The surface this nanobody covers is a largely hydrophobic patch where a helix lies beside a strand. It belongs to an AsnC/Lrp ligand binding domain-containing transcription regulator from a Candidatus Bathyarchaeota archaeon. None of these binders has been made or assayed, and all structures and binding effects are predictions.

Target sequence: MRAYILVDIQPGRESDILTHLATVEGIVYADVVHGAFDLVVVLEGDPETIDKTIMRIRRLPYVKKTESMLSFHPTSWEELSYELSSGTMAKSRVERT

Starting nanobody: QVQLVESGGGLVQAGGSLKVSCAASGRTFIAYSFAWFRQAPGKEREFVSGINFTGKTYYADSVKGRFTISRDNTKNTVSLQMDSLKPEDTAVYYCAAALFRKYDLDDPKRYSYWGQGTQVTVSS

Folding the sequences together gives this model.
């Protein structure tokens, strides 16, 4: 199971949040973004672990709000985008650049 | 967010050893995954080795058994010990960082921060 968590952070506290996030279970990716939210966090795990981790992230100091999106049949956005743009599909998804 | 500075490059004879280091700034070091890439003249940048934020390590087949990546979360450094060096290891070595990247450390497009590189030259 995969979840995408959008995190809105109090300005100037981004490093504090990242330090706390290094201790939470199930994180496989994150990215700093611009817009209504400051951070995207990607989780993988069983539903119980994901739920606990979402609740932990929501309760971190300086987190203003979160939005969660759950994926039950994860095709990654990168994999799907590559497949749709290629026409002949990935010669190898593990091929190096 | 994070600044990366490589050091330790130089000239070494084939069969010799060299250690390159990447100093990373900031208190968020533990949240980053790191990789070494290298680029020889006229060639594409290629993956050498990676270490994710959990400490799991990855190696290109061409360096496996000869190179050892490590990280020191106290000193905020990532190191690449290079043993049994060959002339084909000659390249500029780049340190790269990505936030919480657990998998797919071998894709340079997934890294947000890059050092300036350090030259490694292996003579016969």
């Amino acid at each position: 199971m995969r979840a995408y968590i959008l995190v809105d952070i109090q300005p100037g506290r981004e490093s504090d949040i990242l330090t706390h996030l290094a201790t939470v279970e199930g994180i496989v990716y994150a990215d700093v973004v611009h817009g209504a939210f400051d951070l995207v966090v990607v989780l993988e795990g069983d539903p119980e672990t994901i739920d606990k981790t979402i609740m932990r992230i929501r309760r971190l100091p300086y987190v203003k709000k979160t939005e969660s999106m759950l994926s039950f049949h994860p095709t990654s956005w990168e994999e799907l985008s590559y497949e749709l743009s290629s026409g002949t599909m990935a010669k190898s998804r593990v091929e190096r650049t | 967010q994070v600044q990366l500075v490589e050091s330790g490059g130089g000239l070494v004879q084939a069969g010799g050893s060299l250690k390159v280091s990447c100093a990373a700034s900031g208190r968020t070091f533990i949240a980053y995954s790191f990789a070494w890439f290298r680029q020889a003249p006229g060639k594409e940048r290629e993956f050498v080795s990676g270490i994710n934020f959990t400490g799991k390590t990855y190696y290109a087949d061409s360096v496996k058994g000869r190179f050892t990546i490590s990280r020191d979360n106290t000193k905020n450094t990532v190191s690449l010990q290079m043993d049994s060096l060959k002339p084909e290891d000659t390249a500029v070595y780049y340190c790269a960082a990505a936030l919480f990247r657990k998998y797919d450390l071998d894709d340079p497009k997934r890294y947000s921060y890059w050092g300036q590189g350090t030259q490694v030259t292996v003579s016969s």

Numbering is sequential along each chain and follows no antibody scheme. At the start, the binder's CDR1 rests on the target helix around Ser15, Leu18 and Ala22, while CDR3 residues 99 to 103 run along the target strand from Val28 to Ala30. Mutations are always in the binder, and each variant is compared with the parent sequence, the best design so far.

## Variant 1

K102N ranks far lower than the parent sequence. Lys102 in CDR3 lies against the target's Val28 and shares a backbone hydrogen bond with it, whereas the variant has no reliable binding pose. Asparagine could make the same backbone bond, so the loss may reflect its shorter, polar side chain or a change in loop shape.

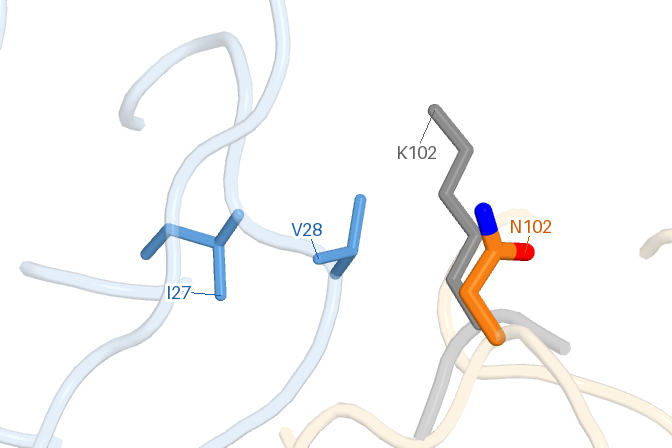
K102N laid onto the parent pose near target Ile27 and Val28, with the old side chain gray, the new one orange and target residues blue. The close-ups each come from a single predicted structure, whose polar contacts are dashed; the text goes by what most predictions agree on, which may be fewer bonds.

## Variant 2

D106E/K109E/R110K leaves the ranking about where it was. None of these CDR3 positions holds a lasting contact beforehand, and afterwards Lys110 only grazes the target's Tyr82. The charges here probably sit mostly in solvent.

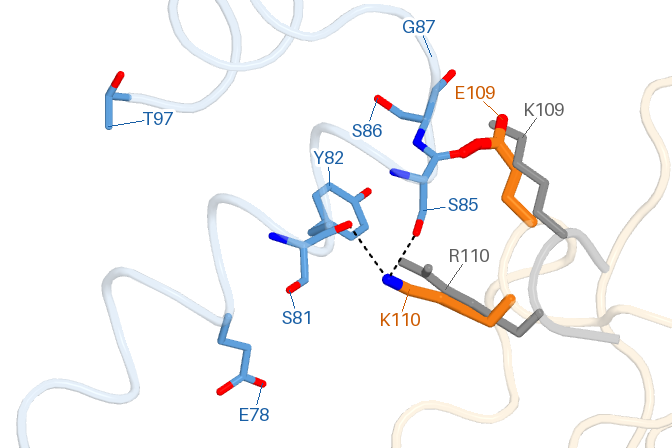
R110K and K109E, with target residues including Glu78, Ser81 and Tyr82.

## Variant 3

With D106G, the design ranks level with the parent sequence. Neither aspartate nor glycine engages the target, which suggests that this side chain contributes little in the current pose.

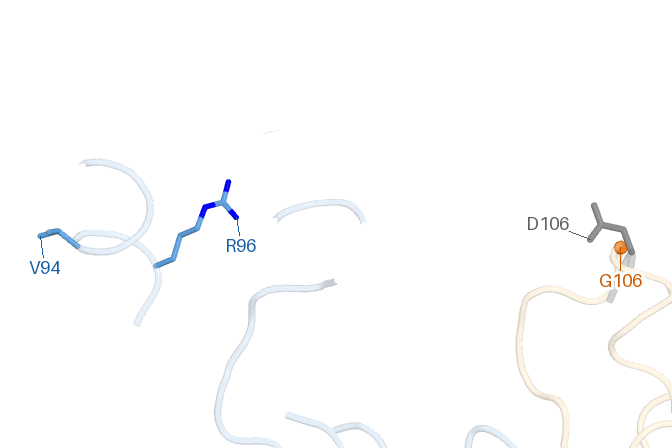
D106G, with target Val94 and Arg96.

## Variant 4

F53L, in CDR2, ranks much lower. Phe53 only brushes the target's Ile27, yet with leucine the complex cannot be modelled with confidence. So light a contact does not explain the drop, though the aromatic ring may help support the neighbouring binder loops.

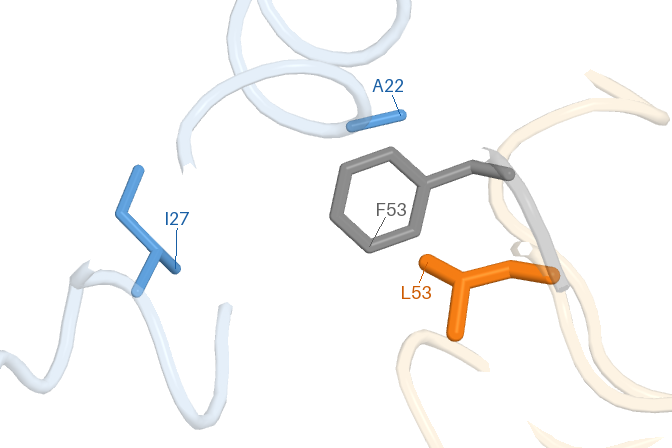
F53L, with target Ala22 and Ile27.

## Variant 5

L99Y/F100I ranks on a par with the parent sequence, which is retained. The binder's Leu99 touches target Leu18 and Ala30, and Tyr99 keeps the first while trading the second for Val32. Ile100 fills the same hydrophobic site as Phe100, formed by target Leu21, Ala22, Ile27, Tyr29 and Ala30. Its backbone bonds to Ala30, replacing the bonds from Leu99 to Ala30 and from Phe100 to Tyr29.

The binder's Phe53 also gains target Ala22, while CDR1 loses some contact with the helix. These exchanges appear to balance, so the site can accept another hydrophobic pair.

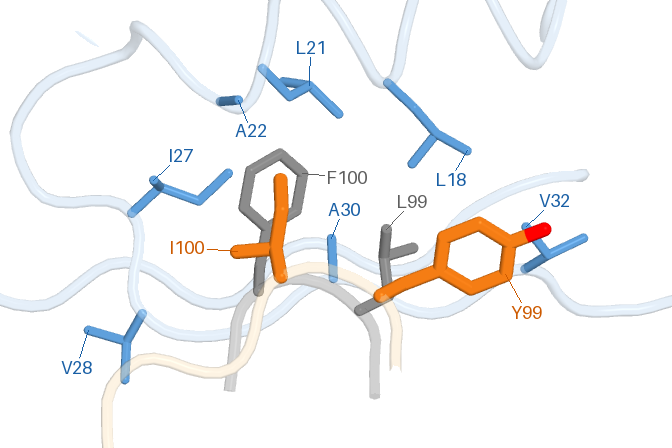
F100I and L99Y, with target residues including Leu18, Leu21, Ile27, Ala30 and Val32.

## Variant 6

R110D makes no real difference to the ranking. Neither residue has a steady partner on the target, consistent with an exposed position that tolerates charge reversal.

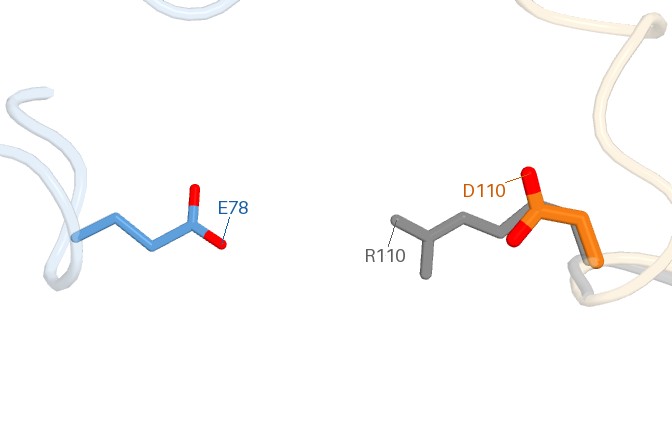
R110D, with target Glu78.

## Variant 7

F100V/K102T ranks far lower, and its placement on the target is uncertain. Valine may underfill the site that Phe100 occupies, and threonine lacks the long chain that Lys102 lays against target Val28. Either mutation could be responsible, although position 102 has already proved sensitive by itself.

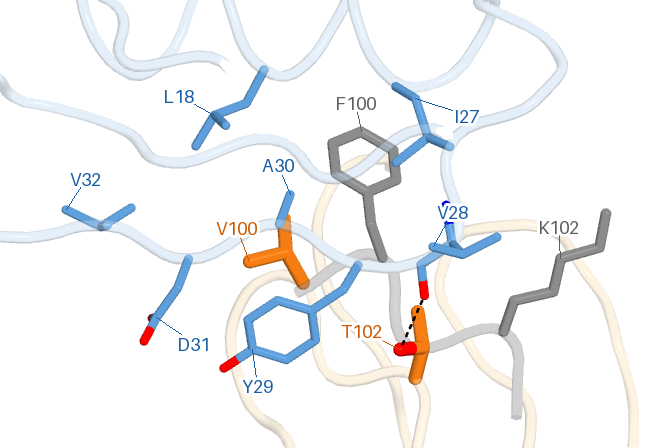
F100V and K102T, with target Leu18 and the stretch from Ile27 to Val32.

## Variant 8

The triple mutation F100L/R101F/D107Q ranks lower and yields no dependable pose. It alters the ring in the hydrophobic site, the arginine resting on target Tyr29, and an aspartate with no stable contact. The first two are likelier causes, but their effects cannot be separated.

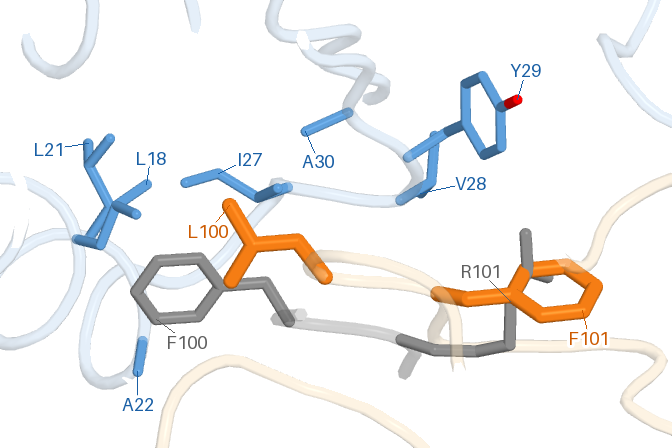
F100L and R101F, with target residues including Leu21, Ala22, Ile27 and Tyr29.

## Variant 9

D104Q/R110L ranks higher and becomes the parent sequence. Asp104 has no steady contact, but Gln104 lies against the target's Ser81 and Tyr82, with a backbone hydrogen bond to Tyr82 and another hydrogen bond to Ser85. Position 110 remains free of lasting contacts.

The pose shifts, bringing the binder's Tyr103 onto target Trp77 and Glu78, at the cost of the backbone bonds from Leu99 to Ala30 and from Lys102 to Val28. A neutral amide plausibly suits this second, acidic patch better than aspartate, although neither mutation is tried alone.

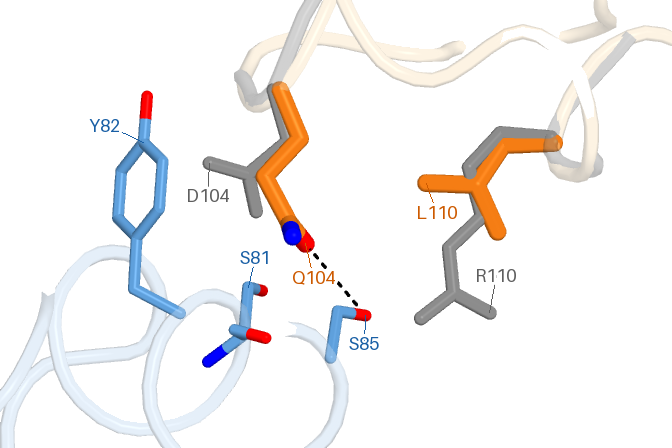
D104Q and R110L, with the old binder laid onto the new pose beside target Ser81, Tyr82 and Ser85.

## Variant 10

F100Y/R101Y/Y103F ranks far below the new parent sequence, with no trustworthy pose. It adds a hydroxyl to Phe100 in its hydrophobic site and removes one from Tyr103, which sits against target Val28, Trp77 and Glu78. Either change could be costly, while the replaced Arg101 only skims target Tyr29.

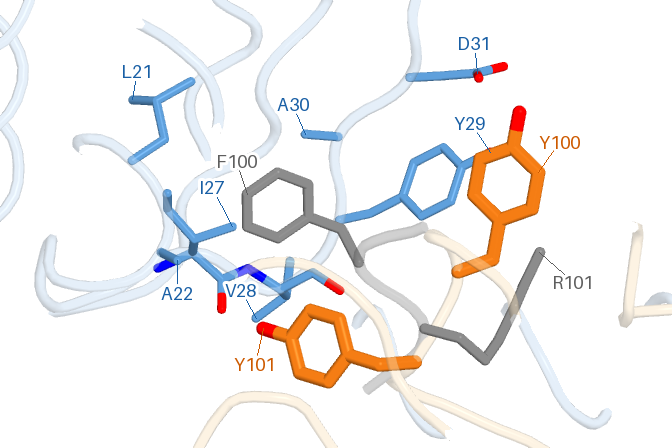
F100Y and R101Y laid onto the parent pose, with target Leu21, Ala22 and Ile27 to Asp31.

## Variant 11

For L99N/Q104W the ranking is much lower, and the binder finds no convincing position. Leu99 makes light contact around target Leu18 and Ala30, a nonpolar setting that probably disfavors asparagine. Tryptophan may also be too bulky where Gln104 meets target Ser81, Tyr82 and Ser85.

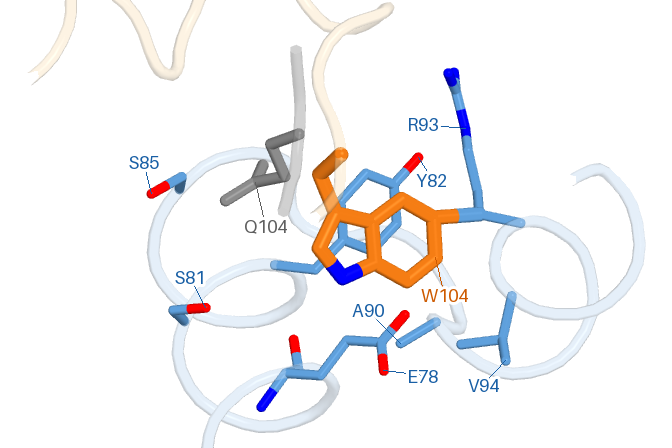
Q104W, with target residues including Glu78, Ser81, Tyr82 and Ser85.

## Variant 12

R101Y/D106N/D107N ranks higher, and all three mutations are carried forward. Where Arg101 only skims the target's Tyr29, Tyr101 rests against it and hydrogen bonds to the backbone of Ser81. Asn106, replacing an unengaged aspartate, contacts target Tyr82 and Glu83 and bonds to the Glu83 backbone. Position 107 goes from grazing target Ser85 to lying on Glu83.

The pose moves again, restoring the backbone bonds from Leu99 to target Ala30 and from Phe100 to Tyr29. Binder residues Phe53, Tyr103 and Gln104 lose contact with Ile27, Trp77 and Ser81, respectively. Removing negative charge may let the loop approach Glu83, but the credit belongs to the set. Since R101Y is accepted here, it is a less likely cause of the drop in variant 10.

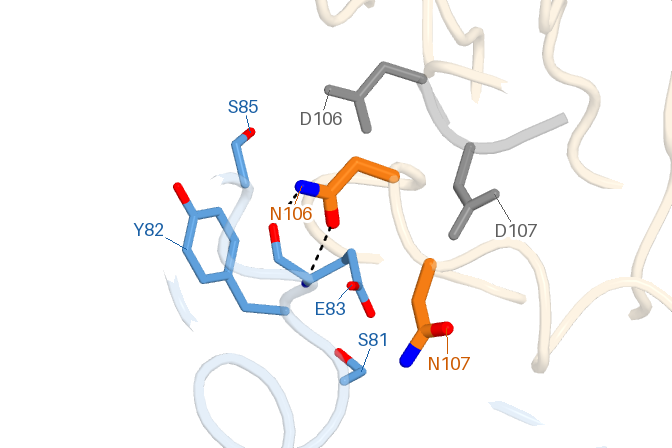
D106N and D107N, with target Ser81, Tyr82, Glu83 and Ser85.

## Variant 13

Y101F/Y103F/S112G ranks far lower and leaves the pose in doubt. Phenylalanine cannot make the side-chain hydrogen bond from Tyr101 to target Ser81, and Tyr103 loses its hydroxyl near target Glu78. Ser112 only brushes target Asp31, but glycine could loosen the loop. Any of these may contribute.

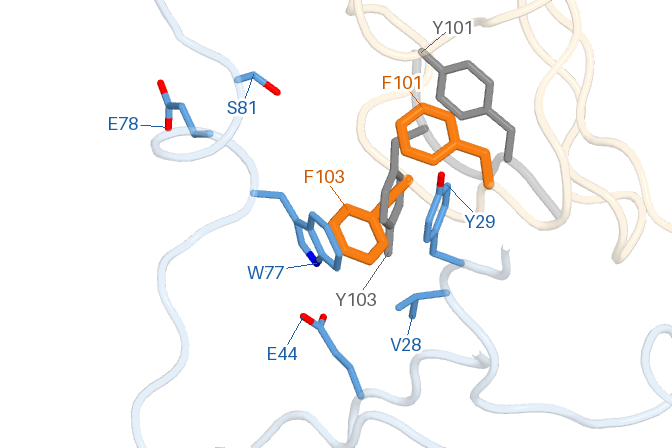
Y101F and Y103F, with target residues including Val28, Tyr29, Glu78 and Ser81.

## Variant 14

F53W ranks higher by itself and joins the parent sequence. Phe53 just reaches the target's Ile27, whereas Trp53 sits against both Ala22 and Ile27 and hydrogen bonds to the Ala22 backbone, presumably through its indole NH. Taken with the drop for leucine, this suggests that the position favors a large aromatic side chain.

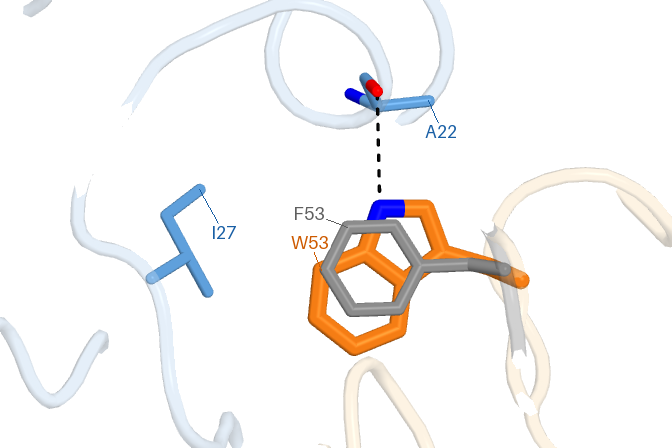
F53W, with target Ala22 and Ile27.

## Variant 15

Y103D/N106D ranks much lower, without a credible pose. Tyr103 now covers target Val28, Trp77 and Glu78, and Asn106 lies on Tyr82 and Glu83. The variant removes an aromatic surface and introduces negative charges where the loop meets glutamates, so poorer packing and repulsion are both plausible.

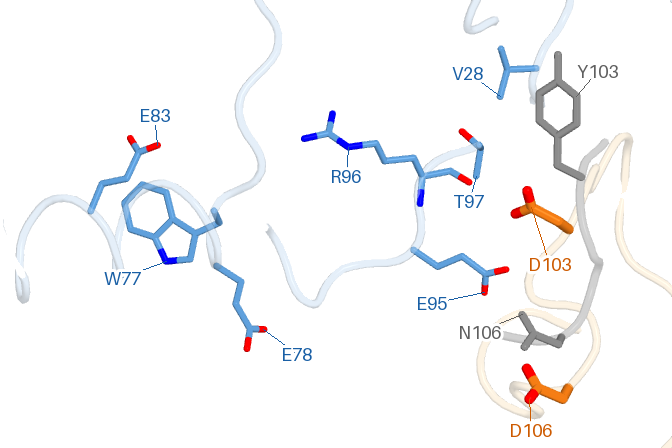
Y103D and N106D, with target residues including Val28, Trp77, Glu78 and Glu83.

## Variant 16

With F100E/Q104N/P108G, the design ranks far lower and has no well-defined binding mode. Putting a charge in the hydrophobic site of Phe100 is the most obvious liability. Asparagine may also be too short for the hydrogen bond that Gln104 now makes to target Glu78, and glycine removes the rigid Pro108 ring from target Glu83.

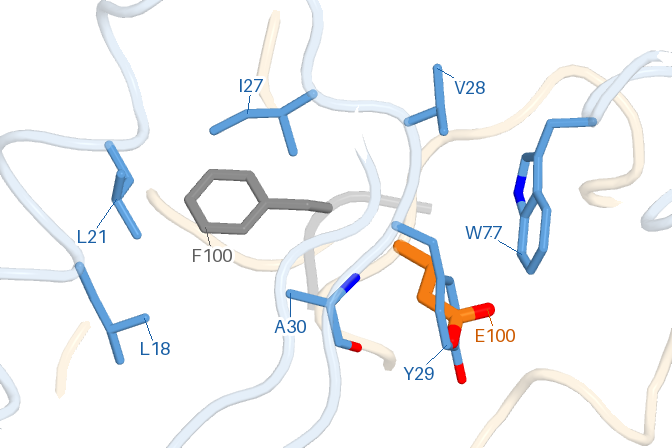
F100E laid onto the parent pose, with target residues including Leu18, Leu21, Ile27 and Tyr29.

## Variant 17

Y103F/N106Y/N107S ranks far below the parent sequence, and its pose is unreliable. The binder's Tyr103 loses its hydroxyl, and both asparagines lying on target Glu83 are replaced, one by a bulky ring and one by a shorter side chain. Every variant containing Y103F ranks far lower, which hints that the hydroxyl matters, but that mutation never appears alone.

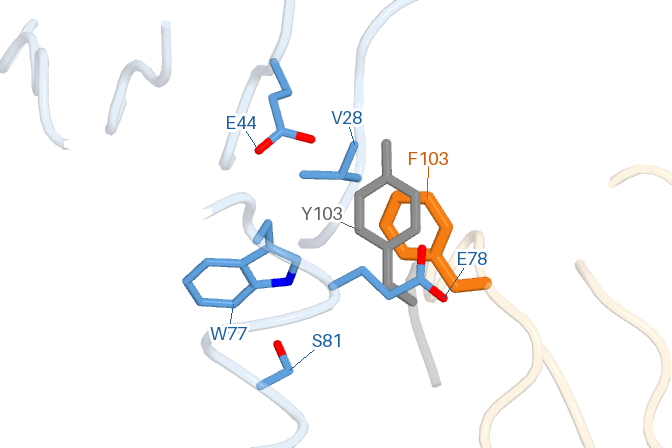
Y103F, with target Val28, Glu44, Trp77, Glu78 and Ser81.

## What the predictions favor

The best design is variant 14, which carries F53W/R101Y/D104Q/D106N/D107N/R110L. It ranks far higher than the starting nanobody, and its interface is predicted with confidence.

Final nanobody: QVQLVESGGGLVQAGGSLKVSCAASGRTFIAYSFAWFRQAPGKEREFVSGINWTGKTYYADSVKGRFTISRDNTKNTVSLQMDSLKPEDTAVYYCAAALFYKYQLNNPKLYSYWGQGTQVTVSS

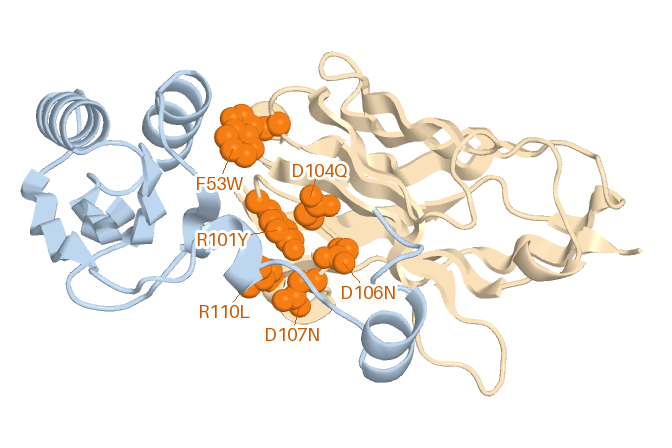
The whole final complex, with the target pale blue, the binder pale orange and side chains that differ from the start as orange spheres.

On the target's helix and strand, the predictions favor hydrophobic side chains backed by main-chain hydrogen bonds. The binder's Phe100 fills the site around Leu21, Ala22 and Ile27, while Leu99, Phe100 and Lys102 pair with the backbone of Ala30, Tyr29 and Val28. Tyr99 with Ile100 is a comparable alternative in the starting design. Trp53 adds a large ring and a hydrogen bond at target Ala22, and CDR1 covers Ser15, Leu18 and Thr19.

On the target's second patch, from Trp77 to Glu83, they favor tyrosines and neutral amides. The binder's Tyr101 and Tyr103 bridge the two patches, Gln104 bonds to Glu78, and Asn106, Asn107 and Pro108 gather at Glu83. Leu110 also ends up against target Tyr29 and Ser81.

The clearest things to avoid are leucine at binder position 53 and asparagine at 102. Evidence from combined mutations also argues against small or polar residues at 100, asparagine at 99, removing the hydroxyls at 101 and 103, and placing acidic side chains opposite the target's Glu78 and Glu83.